Target, a stress-response A/B barrel domain-containing protein from Rhodobacterales: MLRHIVLISFKAEATAAQRDAWRVAVTDMCETSSEVLSFTLGDNIGRGPNHQDSALVADFRDVAAFRRYIASAAHLEYVENHARHVVETIAAIQHEH

Starting binder, a nanobody (VHH): EVQLVESGGGVVQPGGSLRLSCAASGSTEELYIMYWYRQAAGIERELIATILDDGEPYYVDSVKGRFTISRDNSENTMYLQMNSLRAEDTGLYYCAALQWGKQKFPAYWGQGTLVTVSS

Modelled complex:
Amino acid sequence: MLRHIVLISFKAEATAAQRDAWRVAVTDMCETSSEVLSFTLGDNIGRGPNHQDSALVADFRDVAAFRRYIASAAHLEYVENHARHVVETIAAIQHEH
Amino acid sequence: EVQLVESGGGVVQPGGSLRLSCAASGSTEELYIMYWYRQAAGIERELIATILDDGEPYYVDSVKGRFTISRDNSENTMYLQMNSLRAEDTGLYYCAALQWGKQKFPAYWGQGTLVTVSS
């Protein structure tokens, strides 16, 4: 099983409504994808200077499943309609689980 | 910045073939995913094929077996071979690309090339 972990920070100019729309879009994409076995999405509640704003943890069957997920129209639409406007930085890692 | 330019559209009879090209120029390193979309008049554009940097293709059901997507990374060009064309394939064909940066993943779109399938 492949675990994909993403930490993001929002753009300073992203409004609360835009951040909420982003959360809905990520949740909707993960819930409707046949490739995403399970996921969690959560906002940072910590106070450390290096803490990011939100985290996605998503599980896939394997790397091939992840590649189908990122190749999908839903993923590109998510990027175009939400991530490019709201997300300042992304850090990601994948490991076997 | 990346610029995408489609070519190869035209008028063809049902059952005919066309080969579309999408040439990428500019800062084209790490174009990880490339896509073909099409848009018929009055309809939202739809994804029809996707190809990753290693050449792995994905197709929607309506074009499987008829269309072949490919890419030449040395020429920064993607292709769509369209066979057994039908009237329903008429539309404006767009390429798109997703670039993988260290912290950013910008997407680019071409202007489109028109394909008309008519007798």

The site covers a helical stretch of the target from Arg67 to Arg84 and a strand from Glu88 to Ile90. The binder's CDR1, CDR2 and nearby framework meet the helical part, while CDR3 reaches the strand. Numbering is sequential along each chain and follows no antibody scheme.

All structures and outcomes here are computed, with no assay behind them. Each variant is made from and compared with the parent, the best design so far.

What does Asp53Glu/Tyr58Lys/Gln103Arg do to the starting binder? In CDR2, Asp53 grazes target Arg67 and Tyr58 rests on target Arg68 and Ala71, while Gln103 in CDR3 meets target Thr89. The variant is predicted to be severely damaging and has no reliable pose. One possible cause is that Lys58 brings positive charge toward the target's arginines.

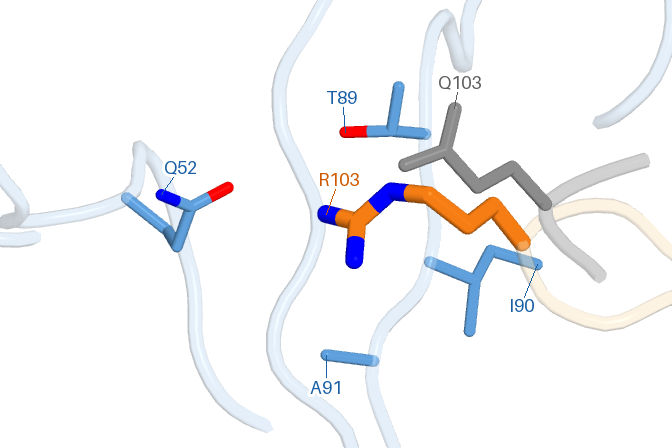
Gln103Arg near target Gln52, Thr89, Ile90 and Ala91, with the old side chain gray, the new one orange and target residues blue. Dashes in these pictures mark polar contacts in a single prediction; only those that persist from model to model count as bonds in the text.

How does Ile33Leu/Trp100Phe fare? Ile33 in CDR1 lies against target Ile70, which Trp100 in CDR3 only brushes. The pair is predicted to impair binding greatly. The binder cannot be placed with confidence, which suggests that shape matters at one or both positions even when hydrophobic character is kept.

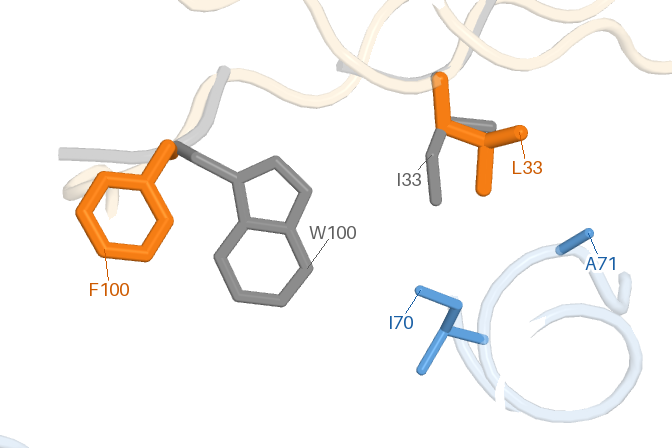
Trp100Phe and Ile33Leu, laid onto the parent's pose, beside target Ile70 and Ala71.

What about Glu30Gly/Met34Lys/Trp100Leu? The two CDR1 residues have no steady target contact, and Trp100 skims target Ile70. This set is predicted to be strongly deleterious, leaving no dependable pose. Position 34 usually points into a nanobody's core, so lysine there may disturb the fold.

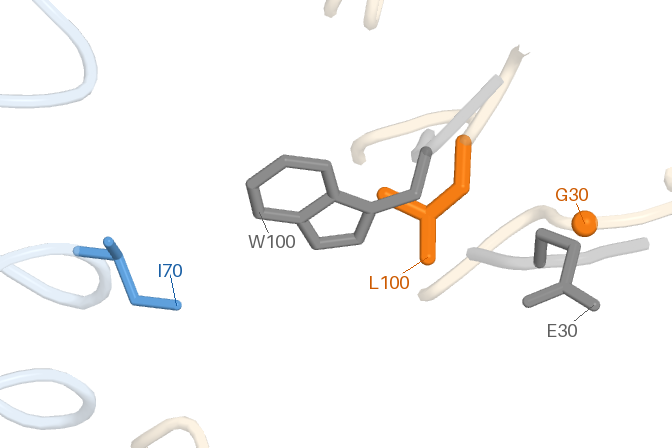
Trp100Leu and Glu30Gly, laid onto the parent's pose, with target Ile70.

What happens with Ile33His/Tyr58Trp? Binder Ile33 touches target Ile70, and binder Tyr58 covers target Arg68 and Ala71. Binding is predicted to be greatly impaired, and no clear pose emerges. Polar histidine may suit the hydrophobic contact poorly, or tryptophan may be too bulky.

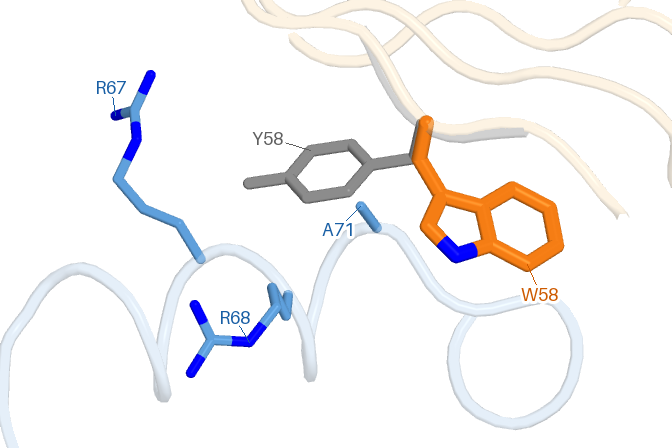
Tyr58Trp, laid onto the parent's pose, beside target Arg67, Arg68 and Ala71.

How does Tyr58Phe/Leu98Arg/Ala107Asn compare? Tyr58 sits on target Arg68 and Ala71. In CDR3, Leu98 grazes target His75 and Val79, and Ala107 grazes target Leu76, Glu80 and Arg84. The combination is predicted to be highly damaging. There is no trustworthy pose, but polar CDR3 side chains may be a poor match for this partly hydrophobic surface.

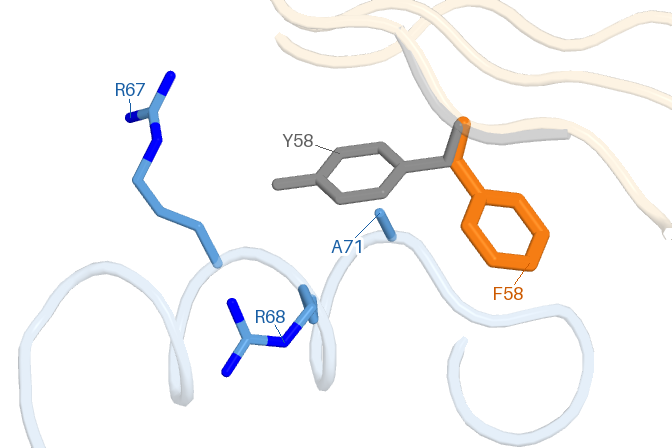
Tyr58Phe, laid onto the parent's pose, with target Arg67, Arg68 and Ala71.

What follows from Tyr35Val/Leu52Thr/Gln103Thr? The old residues, one from each CDR, contact target Leu76, Arg67 and Thr89, respectively. The variant is predicted to impair binding, and its placement is uncertain. Shorter, beta-branched side chains may fail to reach those partners.

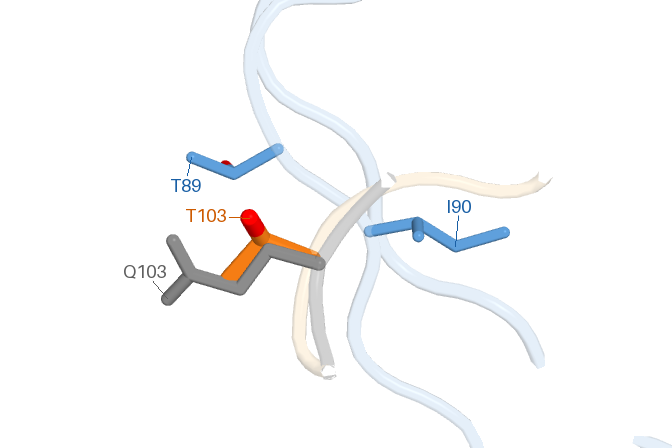
Gln103Thr beside target Thr89 and Ile90.

What is the effect of Tyr32Glu/Asp54Trp? Tyr32 in CDR1 touches target Ile70 and hydrogen-bonds to target Arg67, with which Asp54 in CDR2 forms a salt bridge. The pair is predicted to be very deleterious. No reliable pose remains, plausibly because two partners of that arginine change at once.

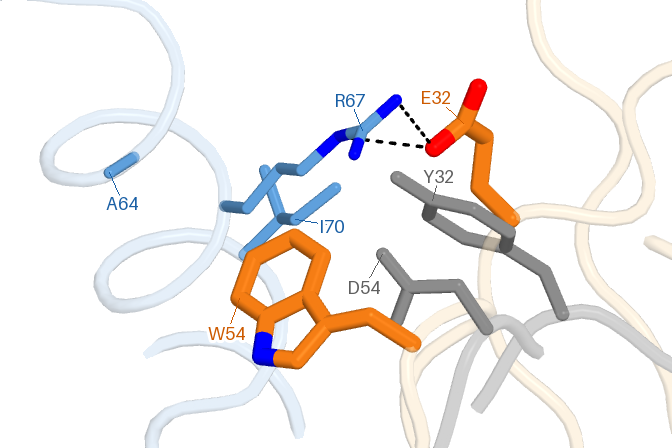
Tyr32Glu and Asp54Trp near target Ala64, Arg67 and Ile70.

How does Tyr58Phe/Gln103Gly fare? Binder Tyr58 rests on target Arg68 and Ala71, and binder Gln103 on target Thr89. This variant is predicted to improve binding and becomes the parent. Phe58 keeps both contacts and adds target Arg67, while Gly103 makes a backbone-to-backbone hydrogen bond with target Ile90. Binder Phe105 gains target Ala83, though binder Tyr32 loses its hydrogen bond. Glycine may let CDR3 settle against the strand, but either substitution could be responsible.

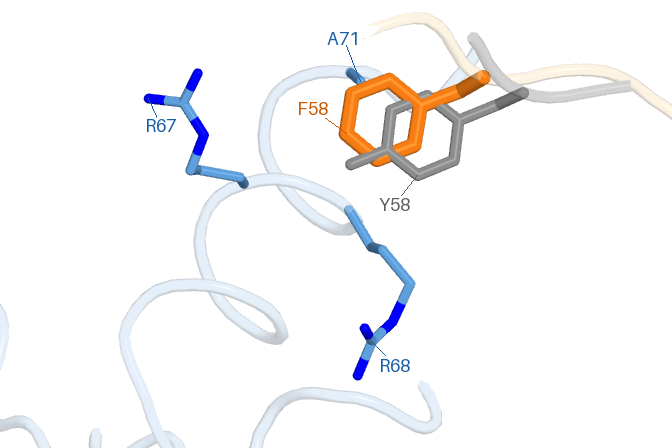
Tyr58Phe beside target Arg67, Arg68 and Ala71.

What does Ile33Val/Leu52Tyr do to this parent? The old side chains press against target Ile70 and Arg67, respectively. The change is predicted to be severely damaging, with no dependable pose. Valine may leave a gap, or tyrosine may crowd the arginine.

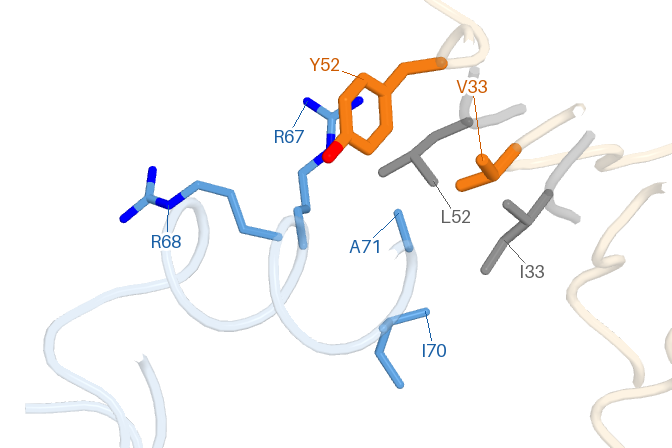
Leu52Tyr and Ile33Val with target Arg67, Arg68, Ile70 and Ala71.

And Leu52Ala/Phe105Trp? Binder Leu52 lies along target Arg67, and Phe105 in CDR3 nestles among target Val79, Ala83 and Ile90. Together they are predicted to impair binding sharply, and the binder's position is unresolved. Alanine probably gives up packing, while tryptophan may overfill its hydrophobic niche.

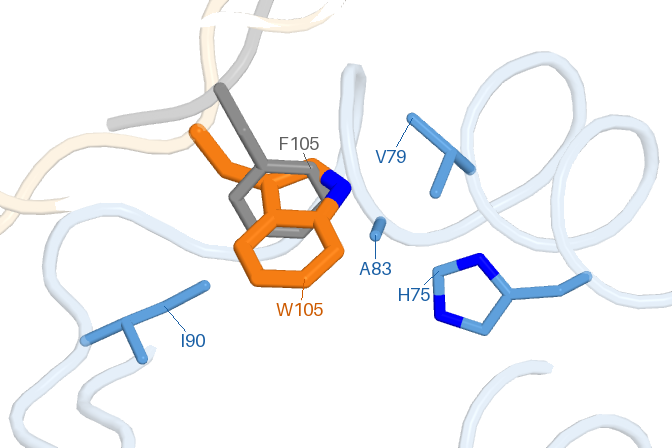
Phe105Trp among target His75, Val79, Ala83 and Ile90.

What comes of Tyr32Ile/Ala107Pro? Binder Tyr32 contacts target Ile70, and binder Ala107 only skims target Leu76 and Glu80. The pair is predicted to be neutral, so the parent stays. Pro107 fits against target Leu76, Val79, Glu80 and Arg84, and binder Leu98 gains target Val79, but Ile32 has no steady contact. The gains and the loss may cancel.

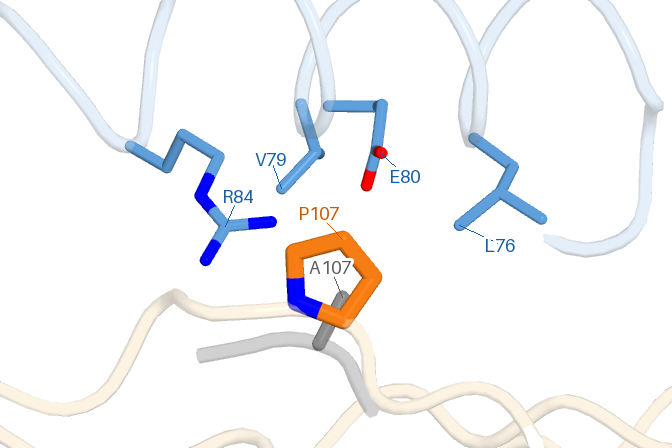
Ala107Pro beside target Leu76, Val79, Glu80 and Arg84.

How does Tyr32Phe/Gly103Ala/Ala107Pro compare? In the parent, Tyr32 touches target Ile70, Gly103 bonds to the backbone of target Ile90, and Ala107 brushes target Leu76 and Glu80. The set is predicted to be advantageous and is carried forward. Phe32 retains target Ile70, Pro107 again meets target Leu76, Val79, Glu80 and Arg84, and Ala103 only grazes the strand. Keeping a ring at 32 may let the proline's packing pay off, although Ala103 could also contribute.

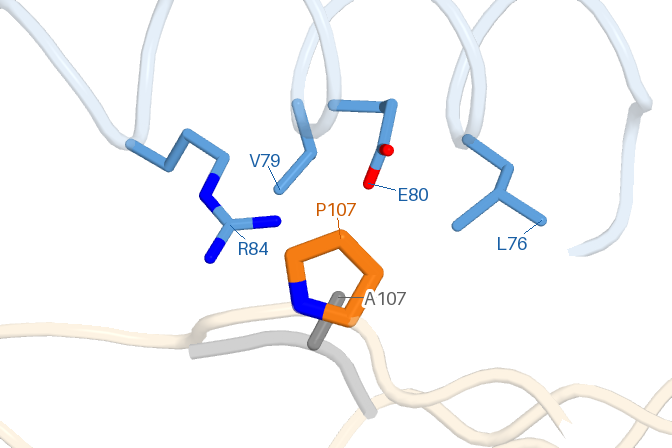
Ala107Pro with target Leu76, Val79, Glu80 and Arg84.

What happens with Lys104Arg/Pro106Asp in CDR3? Lys104 sits near the like-charged target Lys11, and Pro106 lightly touches target Arg84. The variant is predicted to be strongly beneficial and becomes the parent. Arg104, still near that lysine, forms a salt bridge with target Glu88 and hydrogen-bonds to its backbone. Binder Leu47, Trp100 and Ala103 gain target Ser72, Ile90 and Thr89, respectively, while Pro107 loses target Leu76. Asp106 has no steady contact, but replacing proline may help the loop fit the strand.

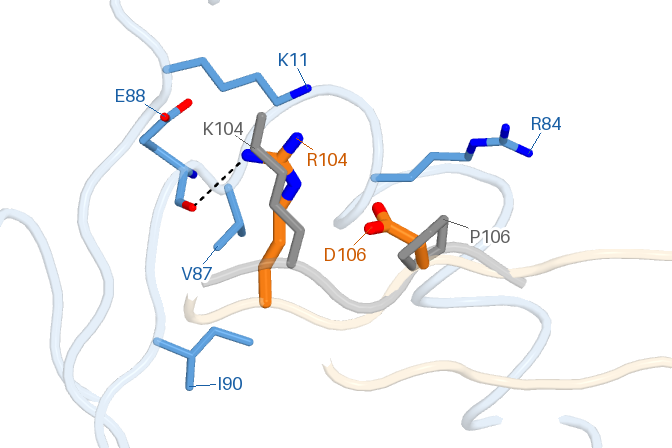
Lys104Arg and Pro106Asp near target Lys11, Arg84 and Glu88.

What does Phe32Ile/Ala103Arg/Arg104Lys change? Phe32 touches target Ile70, Ala103 meets target Thr89 and bonds to the backbone of target Ile90, and Arg104 pairs with target Glu88. The substitutions are predicted to be tolerated without gain, and are not kept. Ile32 and Lys104 lack steady contacts, but Arg103 bridges to target Glu88 and still meets target Thr89, while binder Glu56 packs against target Arg67. These contacts may compensate.

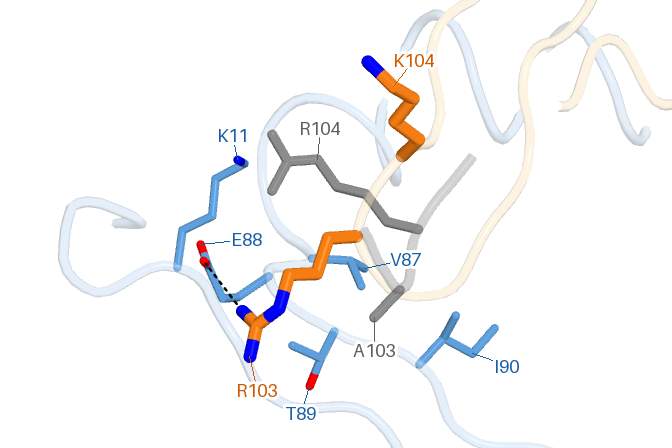
Ala103Arg and Arg104Lys near target Lys11, Glu88, Thr89 and Ile90.

What about Tyr35Trp/Trp100Ile? Binder Tyr35 rests on target Leu76, and binder Trp100 on target Ile90. The pair is predicted to be highly deleterious. Trp35 keeps its partner, but Ile100 scarcely reaches its own. Binder Ile33 and Leu47 replace Tyr37 on target Leu76, contacts with target Ser72 and Thr89 are lost, and binder Arg45 bridges to target Glu80. The rearrangement suggests a shift that loosens the hold on the strand.

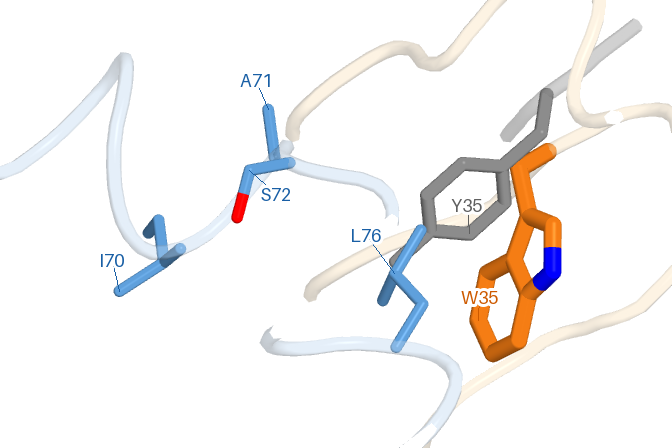
Tyr35Trp with target Ile70, Ala71, Ser72 and Leu76.

How does Phe32Tyr/Pro107Tyr fare? Binder Phe32 contacts target Ile70, and binder Pro107 contacts target Val79, Glu80 and Arg84. Binding is predicted to be greatly impaired. Tyr32 keeps its contact, but Tyr107 meets only target Leu76. Binder Leu47, Phe58 and Leu98 lose target Ser72, Arg67 and Val79, respectively, although Phe105 gains target Val79 and Ala83. Since earlier parents carry Tyr32, bulk at 107 is the likelier cause.

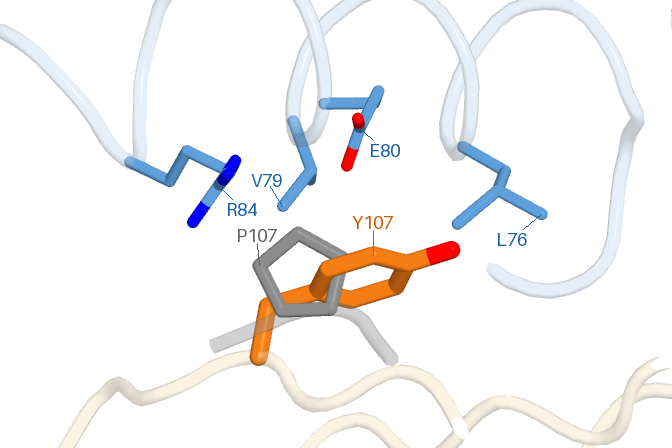
Pro107Tyr beside target Leu76, Val79, Glu80 and Arg84.

What follows from Tyr35Arg/Leu52His? The old residues lie against target Leu76 and Arg67, respectively. This variant is predicted to be severely damaging and cannot be placed reliably. Charged or polar side chains probably substitute poorly for those packing surfaces.

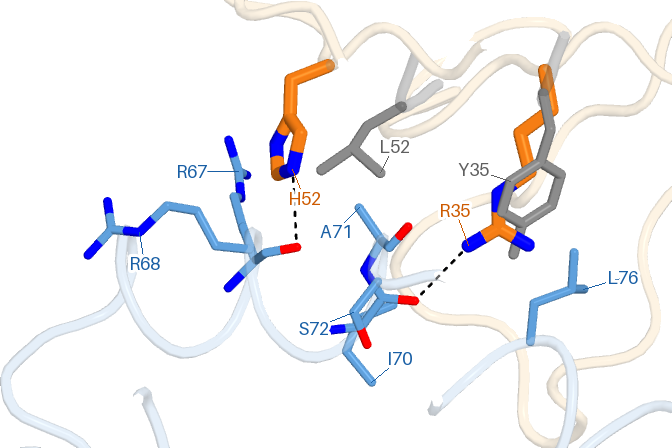
Tyr35Arg and Leu52His near target Arg67, Ile70 and Leu76.

What is the effect of Ala103Gly/Arg104Lys? Binder Ala103 engages target Thr89 and the backbone of target Ile90, while binder Arg104 holds target Glu88. The pair is predicted to be neutral, and the parent stays. Gly103 keeps the backbone bond, Lys104 remains near target Lys11 without the salt bridge, and binder Trp109 gains packing against target Glu80. The bridge thus seems dispensable, hinting that Asp106 contributes to the earlier gain, though it is never tested alone.

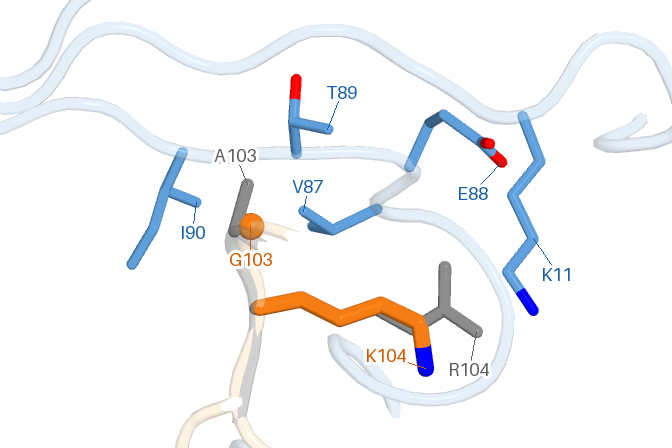
Arg104Lys and Ala103Gly near target Lys11, Glu88, Thr89 and Ile90.

Which design is best overall? It carries Tyr32Phe/Tyr58Phe/Gln103Ala/Lys104Arg/Pro106Asp/Ala107Pro, has a confidently modelled interface, and is predicted to bind far better than the start.

Its sequence: EVQLVESGGGVVQPGGSLRLSCAASGSTEELFIMYWYRQAAGIERELIATILDDGEPFYVDSVKGRFTISRDNSENTMYLQMNSLRAEDTGLYYCAALQWGKARFDPYWGQGTLVTVSS

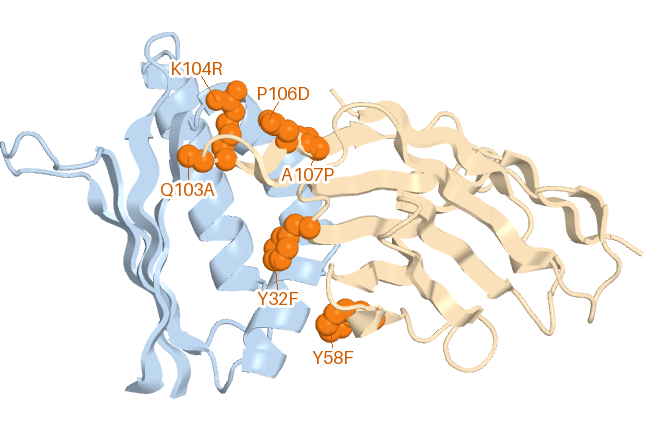
The whole final complex, target pale blue and binder pale orange, with side chains that differ from the start as orange spheres.

What does this target want from a binder? Substitutions always come in groups here, so preferences at single positions are inferences. Around target Arg67, the predictions favor acidic binder Asp54 and Glu56 for salt bridges, with Leu52 and Phe58 for packing and Thr50 bonding to the backbone of target Ala71. They favor an aromatic ring at binder position 32 and isoleucine at 33 against target Ile70, and binder Tyr35 and Tyr37 against target Leu76.

In CDR3, they favor compact Pro107 against the helix, Trp100 and Phe105 on target Ile90, and glycine or alanine at 103 for backbone pairing with the strand, although arginine is tolerated there in one combination. Asp106 is favored alongside either arginine or lysine at 104.

The predictions disfavor variants that put charged or polar side chains at the hydrophobic contacts, reshape binder positions 33, 35, 52 or 100, or add bulk at 58, 105 or 107.